# Design review: a minibinder for a fabid kinase domain

The target was a serine-threonine/tyrosine-protein kinase catalytic domain-containing protein from fabids, possibly just one domain of it.

Target sequence: MLKINAKSDVYSYGVVLLEIITRKRPVDPSFTDGQHVIQWVRGHLKSKKDPVEILDPKLQGYPDTQIQEMLQALGISLLCTSNWADDRPTMKDMMALLREI

Starting binder sequence: SETVEEIIERVERKLREHPNDLAVVRRRLARLVLLSGLAAGSGNEKNQSSVKRILKFIAENHPELRDLAERVASLQAHLAEEVKQ

Predicted starting complex, target first:
């Protein structure tokens, strides 16, 4: 498979980033049906709930600039954990994404 | 525009200026995840060492983040080794 090693590593980075953002483990006891944190996050967004609810609860109530930074990191993590490896950012794309944050 | 090295230095500076503000530390750790992948994926050994040093600082000063910081360091080492191959 083309790019499998680099894209697999991007995926792994995305999972760790989600753990930092949400304070949930990849398969967290609080999740229903044994789902993975990726599924939990994507399900929450598909349900059109406020993305702020995904963030670490201790960050809720913080200034908007801090919340926006973590929401941007959330967006990056979703790109990194795309089901299709070719849809995941390259390391060059990561540079551009870092400058936006 | 700011280089990757300059971004890493700014992250380290903010961590040292706000060492007890967990919200700051967690946000900087999130940014370090991205910098770690970039440093390893580009084969930039200097930036890898800088990110590793900062991850070690976080692990030593914030036990609640130690596991996550160490996992990032392990991911960086794994990707860096793959790039050399």
């Amino acid at each position: 498979m083309l790019k499998i090693n680099a894209k697999s590593d991007v995926y792994s980075y995305g999972v760790v980033l989600l753990e930092i953002i949400t304070r949930k483990r990849p398969v967290d006891p609080s999740f229903t049906d044994g789902q993975h944190v990726i599924q939990w996050v994507r399900g929450h967004l598909k349900s059109k709930k406020d993305p702020v609810e995904i963030l670490d609860p201790k960050l809720q109530g913080y200034p908007d600039t801090q919340i926006q930074e973590m929401l941007q990191a959330l967006g990056i993590s979703l790109l990194c954990t795309s089901n299709w490896a070719d849809d995941r950012p390259t390391m060059k794309d990561m540079m551009a994404l870092l400058r936006e944050i | 525009s700011e280089t990757v090295e300059e971004i890493i230095e700014r992250v380290e500076r903010k961590l040292r200026e706000h060492p007890n503000d967990l919200a700051v530390v967690r946000r900087r750790l999130a940014r370090l995840v991205l910098l770690s992948g970039l440093a390893a994926g580009s084969g930039n050994e200097k930036n890898q060492s800088s990110v590793k040093r900062i991850l070690k600082f976080i692990a030593e000063n914030h036990p609640e983040l130690r596991d996550l910081a160490e996992r990032v360091a392990s991911l960086q080492a794994h990707l860096a080794e793959e790039v050399k191959q």

All structures and binding changes described here were computed predictions, not measurements.

## Binder helices 2 and 4 and the N-terminus

When the binder swap L68F was introduced in step 1, the predicted complex was far weaker. L68, on helix 4, had rested against target E19 and I20, and the variant could not be placed reliably. The aromatic ring may have been too bulky there. The starting design remained the template, the best design so far and the base for the next step.

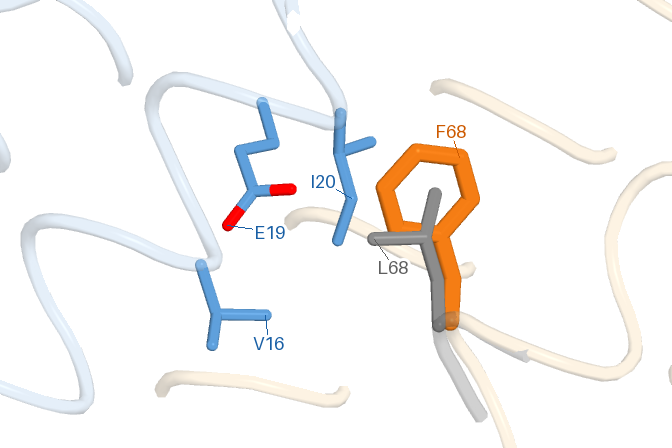
L68F beside target V16, E19 and I20, with the old side chain gray, the new one orange and target residues blue. Throughout, dashed lines are the polar contacts of just the one model drawn; the text counts only contacts that most of the models share.

Step 2 combined S1A, R71N and E82V, and predicted affinity diminished versus the template. On helix 4, binder R71 had formed a salt bridge with target E19, which the short, neutral asparagine only grazed. V82 lost the glutamate's contact with target N5, and A1 lost a faint one with target R99. The missing salt bridge was a plausible cost, evidently not offset by a new hydrogen bond from the binder's G37 backbone to target Y13.

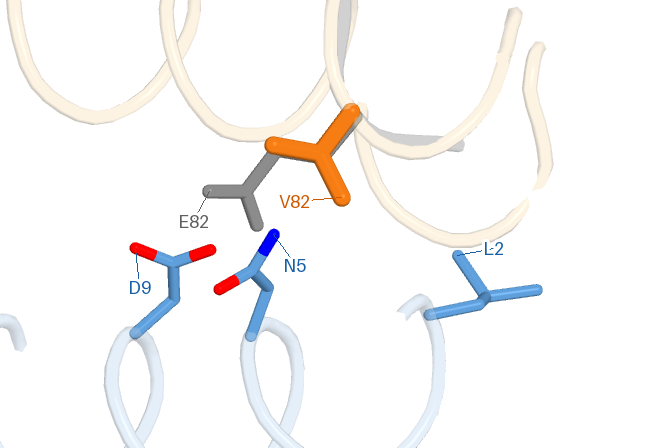
E82V near target L2, N5 and D9.

For R31L with L34K in step 3, the computed result was a large loss of binding, with no dependable pose. On helix 2, binder R31 had leaned on target I101, while L34 sat in a hydrophobic patch formed by target I76, M94 and L98. Burying a lysine's charge there was probably expensive, although R31L may have contributed.

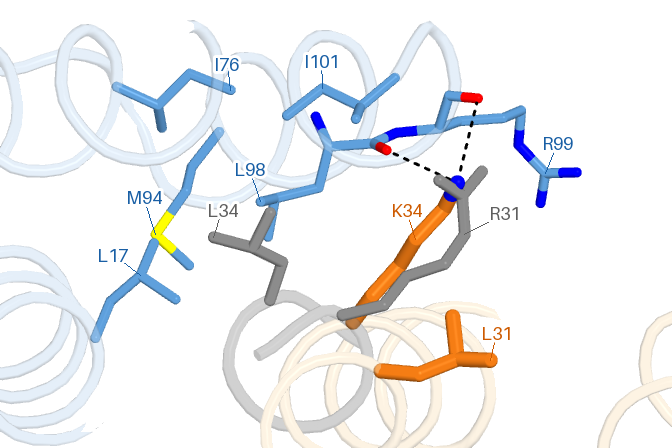
L34K and R31L with target I76, M94, L98 and I101.

Modeling suggested that, upon E2S in step 4, the binder retained about the same affinity. Neither side chain in this N-terminal loop made lasting contact with the target, and the swap was not kept.

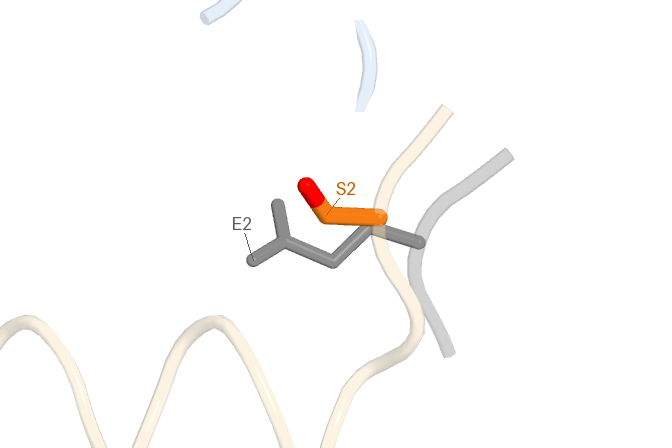
E2S, with no target residue close enough to be drawn.

In step 5, V4L and L34A left the binder's predicted hold far looser. Binder V4, on helix 1, had only brushed target M95, so the likelier cause was alanine leaving the patch around target I76, M94 and L98 unfilled. No reliable complex emerged to check this.

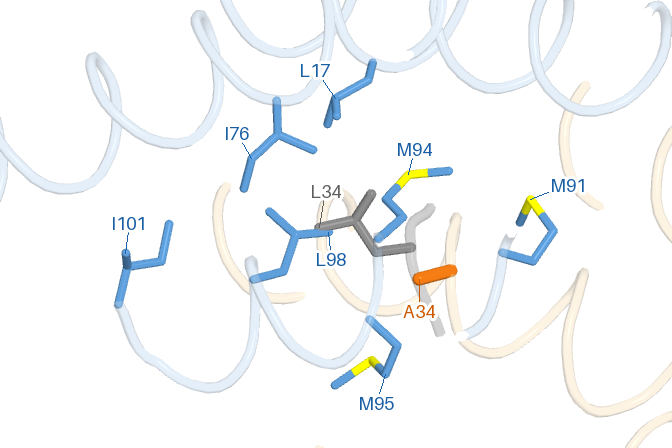
L34A facing target L17, I76, M94 and L98.

The sequence containing L34N, D67S and L75V, in step 6, was predicted to bind far more loosely, and its placement was uncertain. Asparagine offered a polar amide to the same hydrophobic patch, and valine shortened a helix 4 side chain that had lain against target S12 and Y13. Either could have hurt, whereas binder D67 had no regular partner. The template was still the starting design.

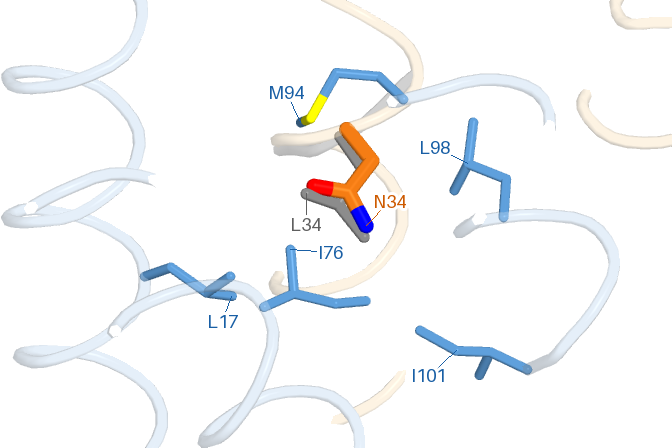
L34N near target I76, M94 and L98, with the variant laid onto the earlier design's pose.

## Around target D9, Y13 and M91

When L79F was introduced in step 7, the modelled complex was tighter. The leucine on helix 4 had contacted target D9 and M91; phenylalanine kept these and also reached target A6. The broader ring may have covered this surface better. This variant became the template.

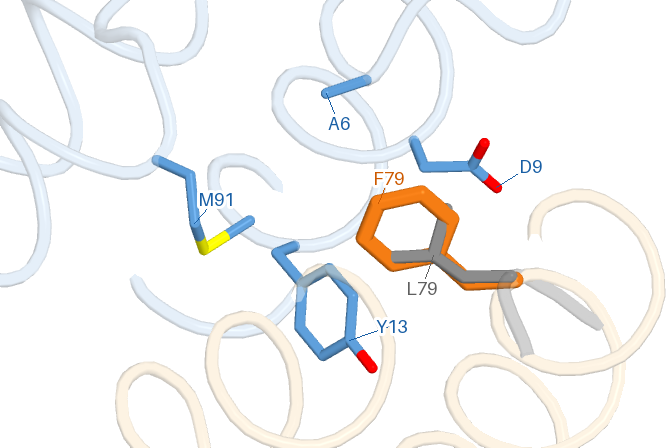
L79F against target A6, D9, Y13 and M91.

Step 8 brought D21S, E82Q and V83I, and predicted affinity fell below the template's. Binder E82 had sat near the like-charged target D9, and glutamine removed that apparent repulsion but only skimmed target L2, N5 and D9. S21 lost the aspartate's faint contact with target Y62, and position 83 stayed clear of the target. These small changes did not explain the loss.

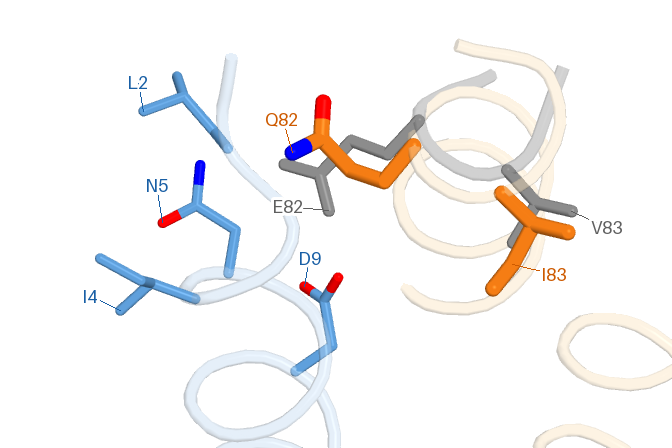
E82Q and V83I near target L2, I4, N5 and D9.

For L34V with V72I in step 9, the result was a loss of computed binding. Valine at binder position 34 kept target L98 but no longer reached I76 or M94. On helix 4, I72 settled against target V16, which the valine had only grazed. That firmer contact apparently could not make up for a less well filled hydrophobic patch.

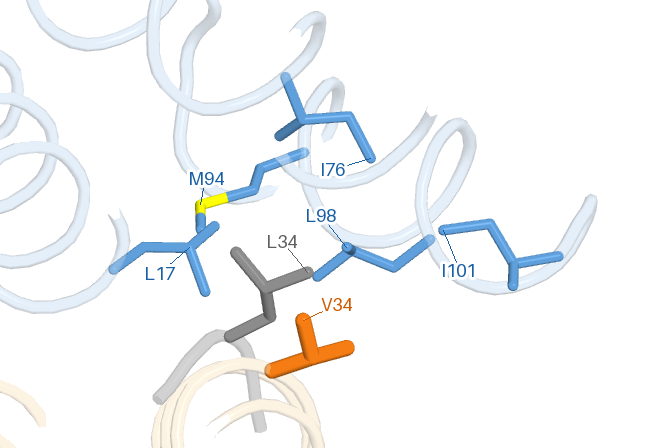
L34V with target I76, M94 and L98.

Modeling suggested that, upon S36W and E82N in step 10, the binder lost much of its affinity. On helix 2, S36 had hydrogen-bonded to target Y13; tryptophan lay against that tyrosine without the bond. Binder N82 gained a hydrogen bond to target D9, but the pose shifted. Binder R27 lost its salt bridge to target E69, and binder L34 lost target M94. Despite new contacts elsewhere with target Y62 and Y13, the bulky indole may have pushed the binder into a poorer fit.

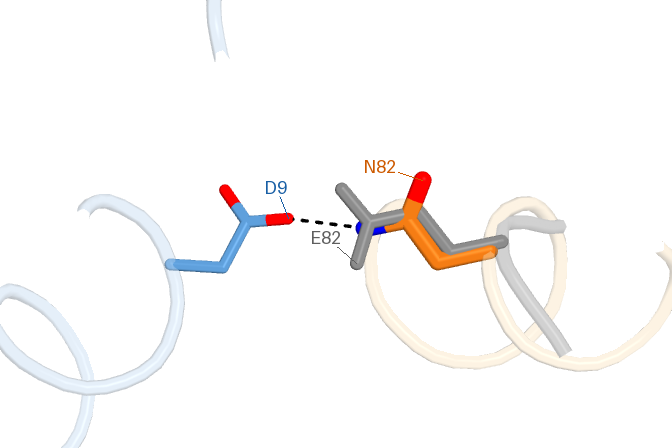
E82N beside target D9, with the old binder laid onto the new pose.

In step 11, F79G left the predicted hold about as it was. Glycine gave up the ring's contacts with target A6 and M91 and scarcely met D9, while binder H78 lost its hydrogen bond to that aspartate. The contacts did not explain this tolerance, which argued against size alone as the reason for step 7. The template kept F79.

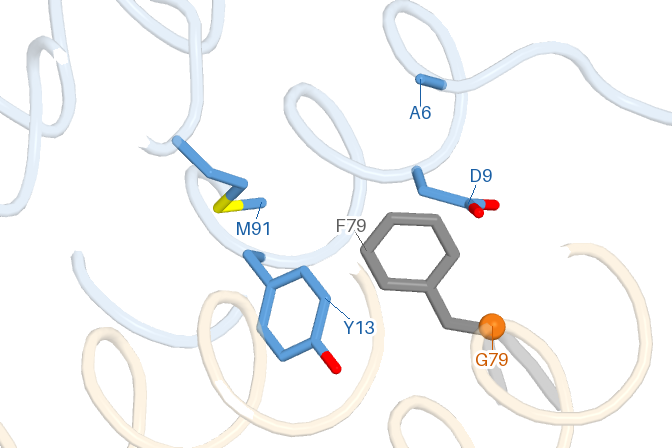
F79G near target A6, D9, Y13 and M91.

## Along helix 2 and its neighbors

The sequence containing L22E and L38V, in step 12, was predicted to bind more tightly. Binder L22 had had no stable partner, whereas glutamate formed a salt bridge with target R23. Farther along helix 2, V38 kept the leucine's contacts with target M91, M94, M95 and L98, although binder L34 lost M94. The new charge pair was an appealing explanation, but neither swap was tried alone. Both entered the template.

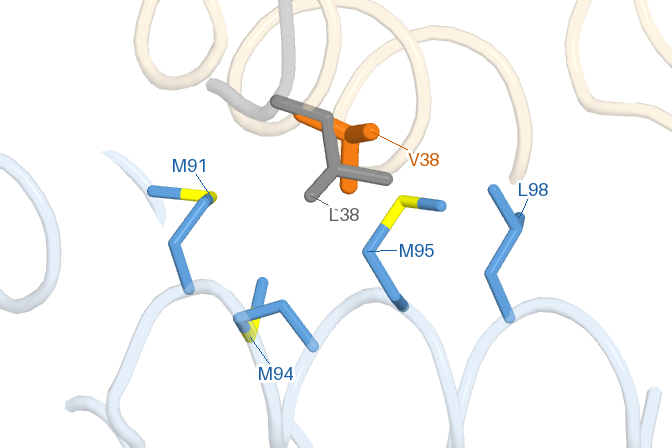
L38V against target M91, M94, M95 and L98.

When G37N was introduced in step 13, the predicted complex was essentially no different. The binder's glycine had lightly touched target Y13 and M91, and asparagine fitted against Y13 and M94. There was room for a side chain, but the cost of burying a polar amide may have cancelled the added contact. The swap was not kept.

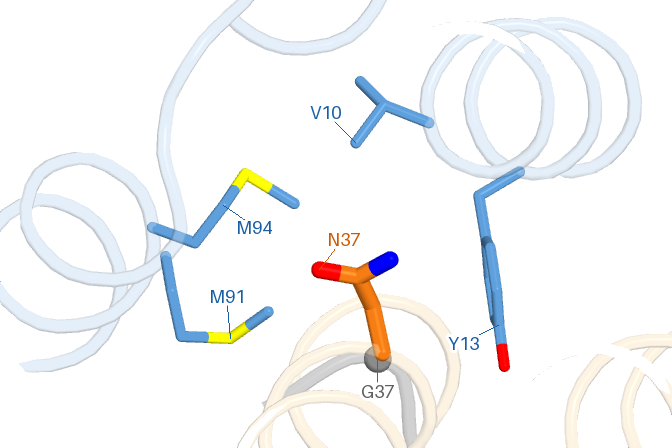
G37N with target V10, Y13, M91 and M94.

Step 14 combined R27E, A30D and L34I, and predicted affinity dropped far below the template's, with no trustworthy pose. Binder R27 had hydrogen-bonded to target Q66 and paired with E69, which a glutamate would tend to repel. A30D put a charge beside the hydrophobic target residues L17, I20 and M70. L34I changed the side chain's branching against target L17, I76 and L98. Any of these could have disrupted helix 2's fit.

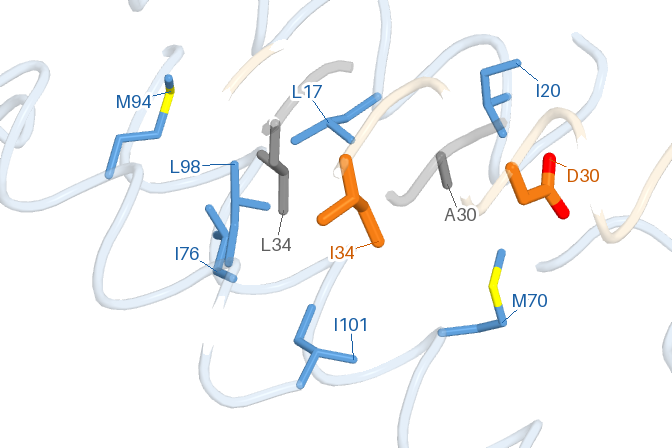
L34I and A30D among target L17, I20, M70, I76 and L98.

For V38L, N61E and F79L in step 15, the computed result was a loss of binding relative to the template. Binder L38 retained target M91 and M95 but lost M94 and L98, while L79 retained only target D9. Position 61, on helix 3, stayed away from the target. The loss was consistent with undoing earlier swaps at 38 and 79, though it did not separate their effects.

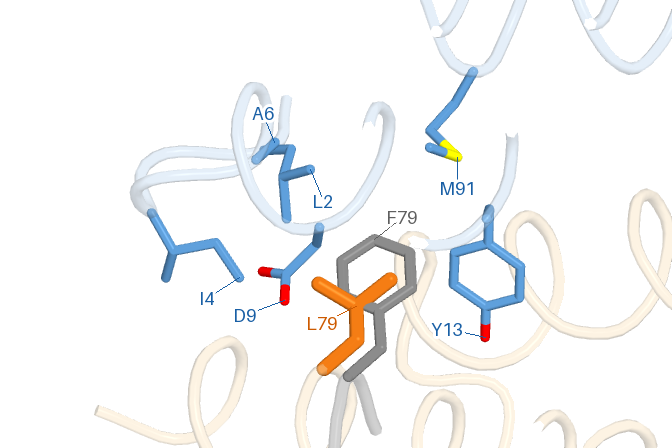
F79L near target A6, D9, Y13 and M91.

Modeling suggested that, upon R27Q and E82D in step 16, the binder roughly retained its affinity. Binder Q27 gave up the hydrogen bond to target Q66 and the salt bridge to E69, but lay against L59, Q66 and M70. Binder D82 met target N5 and remained near D9. The salt bridge thus seemed dispensable in this setting. Neither swap was kept.

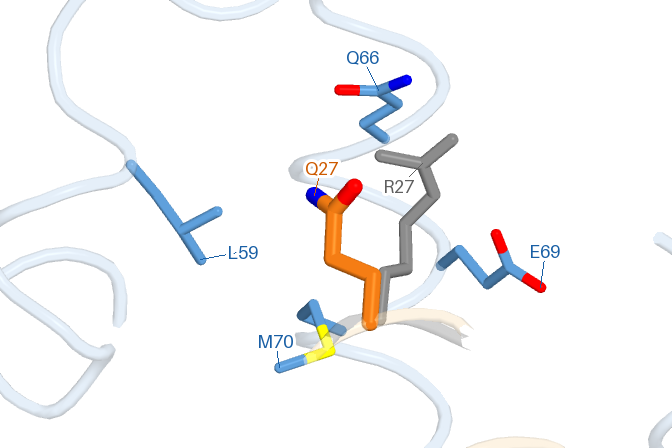
R27Q with target L59, Q66, E69 and M70.

In step 17, R28K, L29H and L68I left the predicted hold looser. Binder K28 made only glancing contact with target E69, in place of the arginine's salt bridge. H29 still met target I20, but with a more polar side chain, and binder I68 kept I20 while losing E19. A poorer fit around target E19 and I20 was one possible cause.

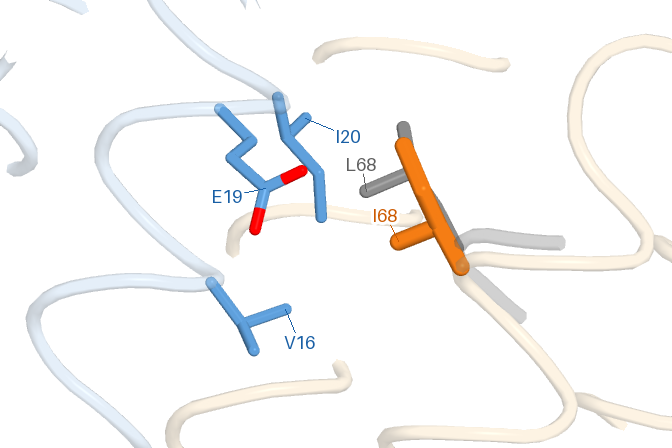
L68I beside target V16, E19 and I20.

The sequence containing I7R, R28Q and G37V, in step 18, was predicted to bind more tightly. On helix 1, I7 had only brushed target L98, whereas arginine hydrogen-bonded to the backbone of L98 and I101. Binder V37 nestled against target Y13, M91 and M94, a nonpolar alternative to the asparagine of step 13. Elsewhere, binder R26 gained target L59 and binder L34 gained target I101.

These additions apparently outweighed the losses: binder positions 27 and 28 no longer formed salt bridges with target E69, and binder R31 lost its hydrogen bond to the target's L98 backbone. No swap could be credited alone, and all three joined the template.

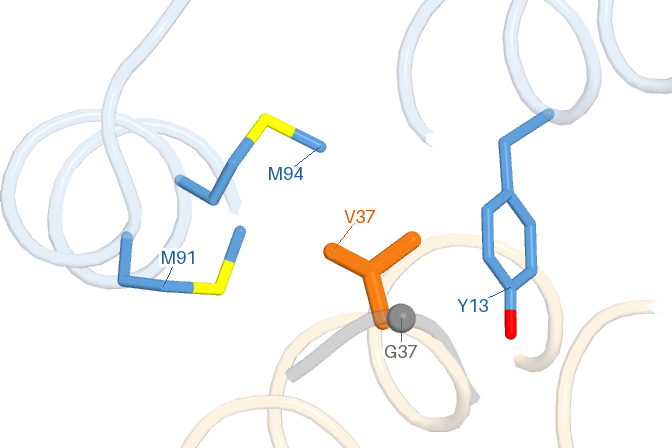
G37V against target Y13, M91 and M94.

When L34F, L75M and E82Q were introduced in step 19, the modelled complex was far weaker. Binder F34 reached target L17 but lost M94 and L97. M75 kept the leucine's contacts with target S12, Y13 and V16, and Q82 hardly met target D9. Binder R26, R31 and S36 also lost packing, against target L59, I101 and Y13 respectively, suggesting that the ring may have unsettled helix 2. The swaps were not kept.

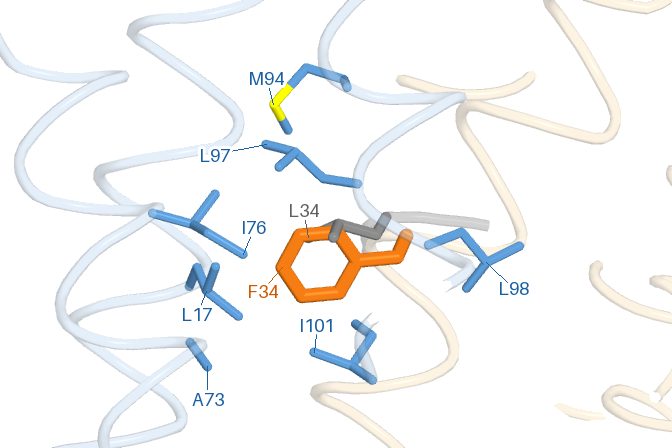
L34F among target L17, I76, M94, L97, L98 and I101.

## The interface as a whole

The best design was the template from step 18, carrying I7R, L22E, R28Q, G37V, L38V and L79F. It was predicted to bind far better than the start, with a confidently modelled interface.

Final binder sequence: SETVEERIERVERKLREHPNDEAVVRRQLARLVLLSVVAAGSGNEKNQSSVKRILKFIAENHPELRDLAERVASLQAHFAEEVKQ

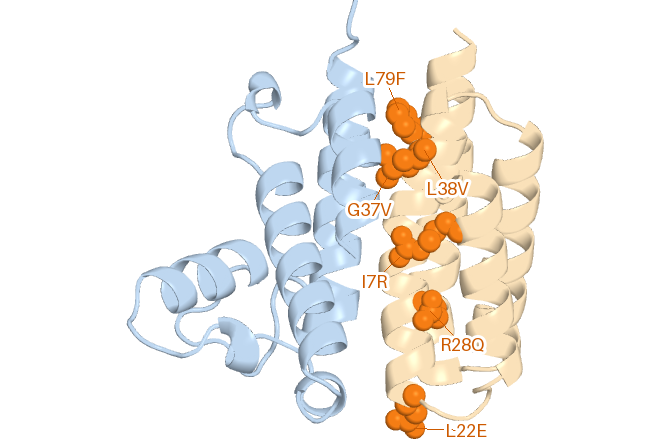
The final complex, with the target pale blue, the binder pale orange and side chains that differ from the start as orange spheres.

The predictions favored a closely fitted hydrophobic center on binder helix 2. Leucine at 34 covered target I76, M94, L97, L98 and I101, and every variant replacing it fared worse, though always alongside other swaps. Valines at binder 37 and 38 extended this surface toward target Y13, M91 and M95, while binder S36 hydrogen-bonded to Y13.

On helix 4, they favored leucine at 68, against target E19 and I20, and phenylalanine over leucine at 79, although glycine did about as well as the ring. Binder L75 stayed against target S12, Y13 and V16.

Around this center, the favored design placed complementary polar groups. Binder R7 reached the target's C-terminal backbone, and binder R26, R31 and R71 paired with target D56, E69 and E19 respectively. Binder E22 paired with target K58 in the final model, rather than R23 as first seen. Position 27 accepted arginine or glutamine.

The predictions argued against phenylalanine at binder 68 and, less directly, against replacing L34, adding tryptophan at 36 or placing acids at 27 and 30. Removing the negative charge at binder 82 never accompanied a predicted gain, despite its closeness to target D9.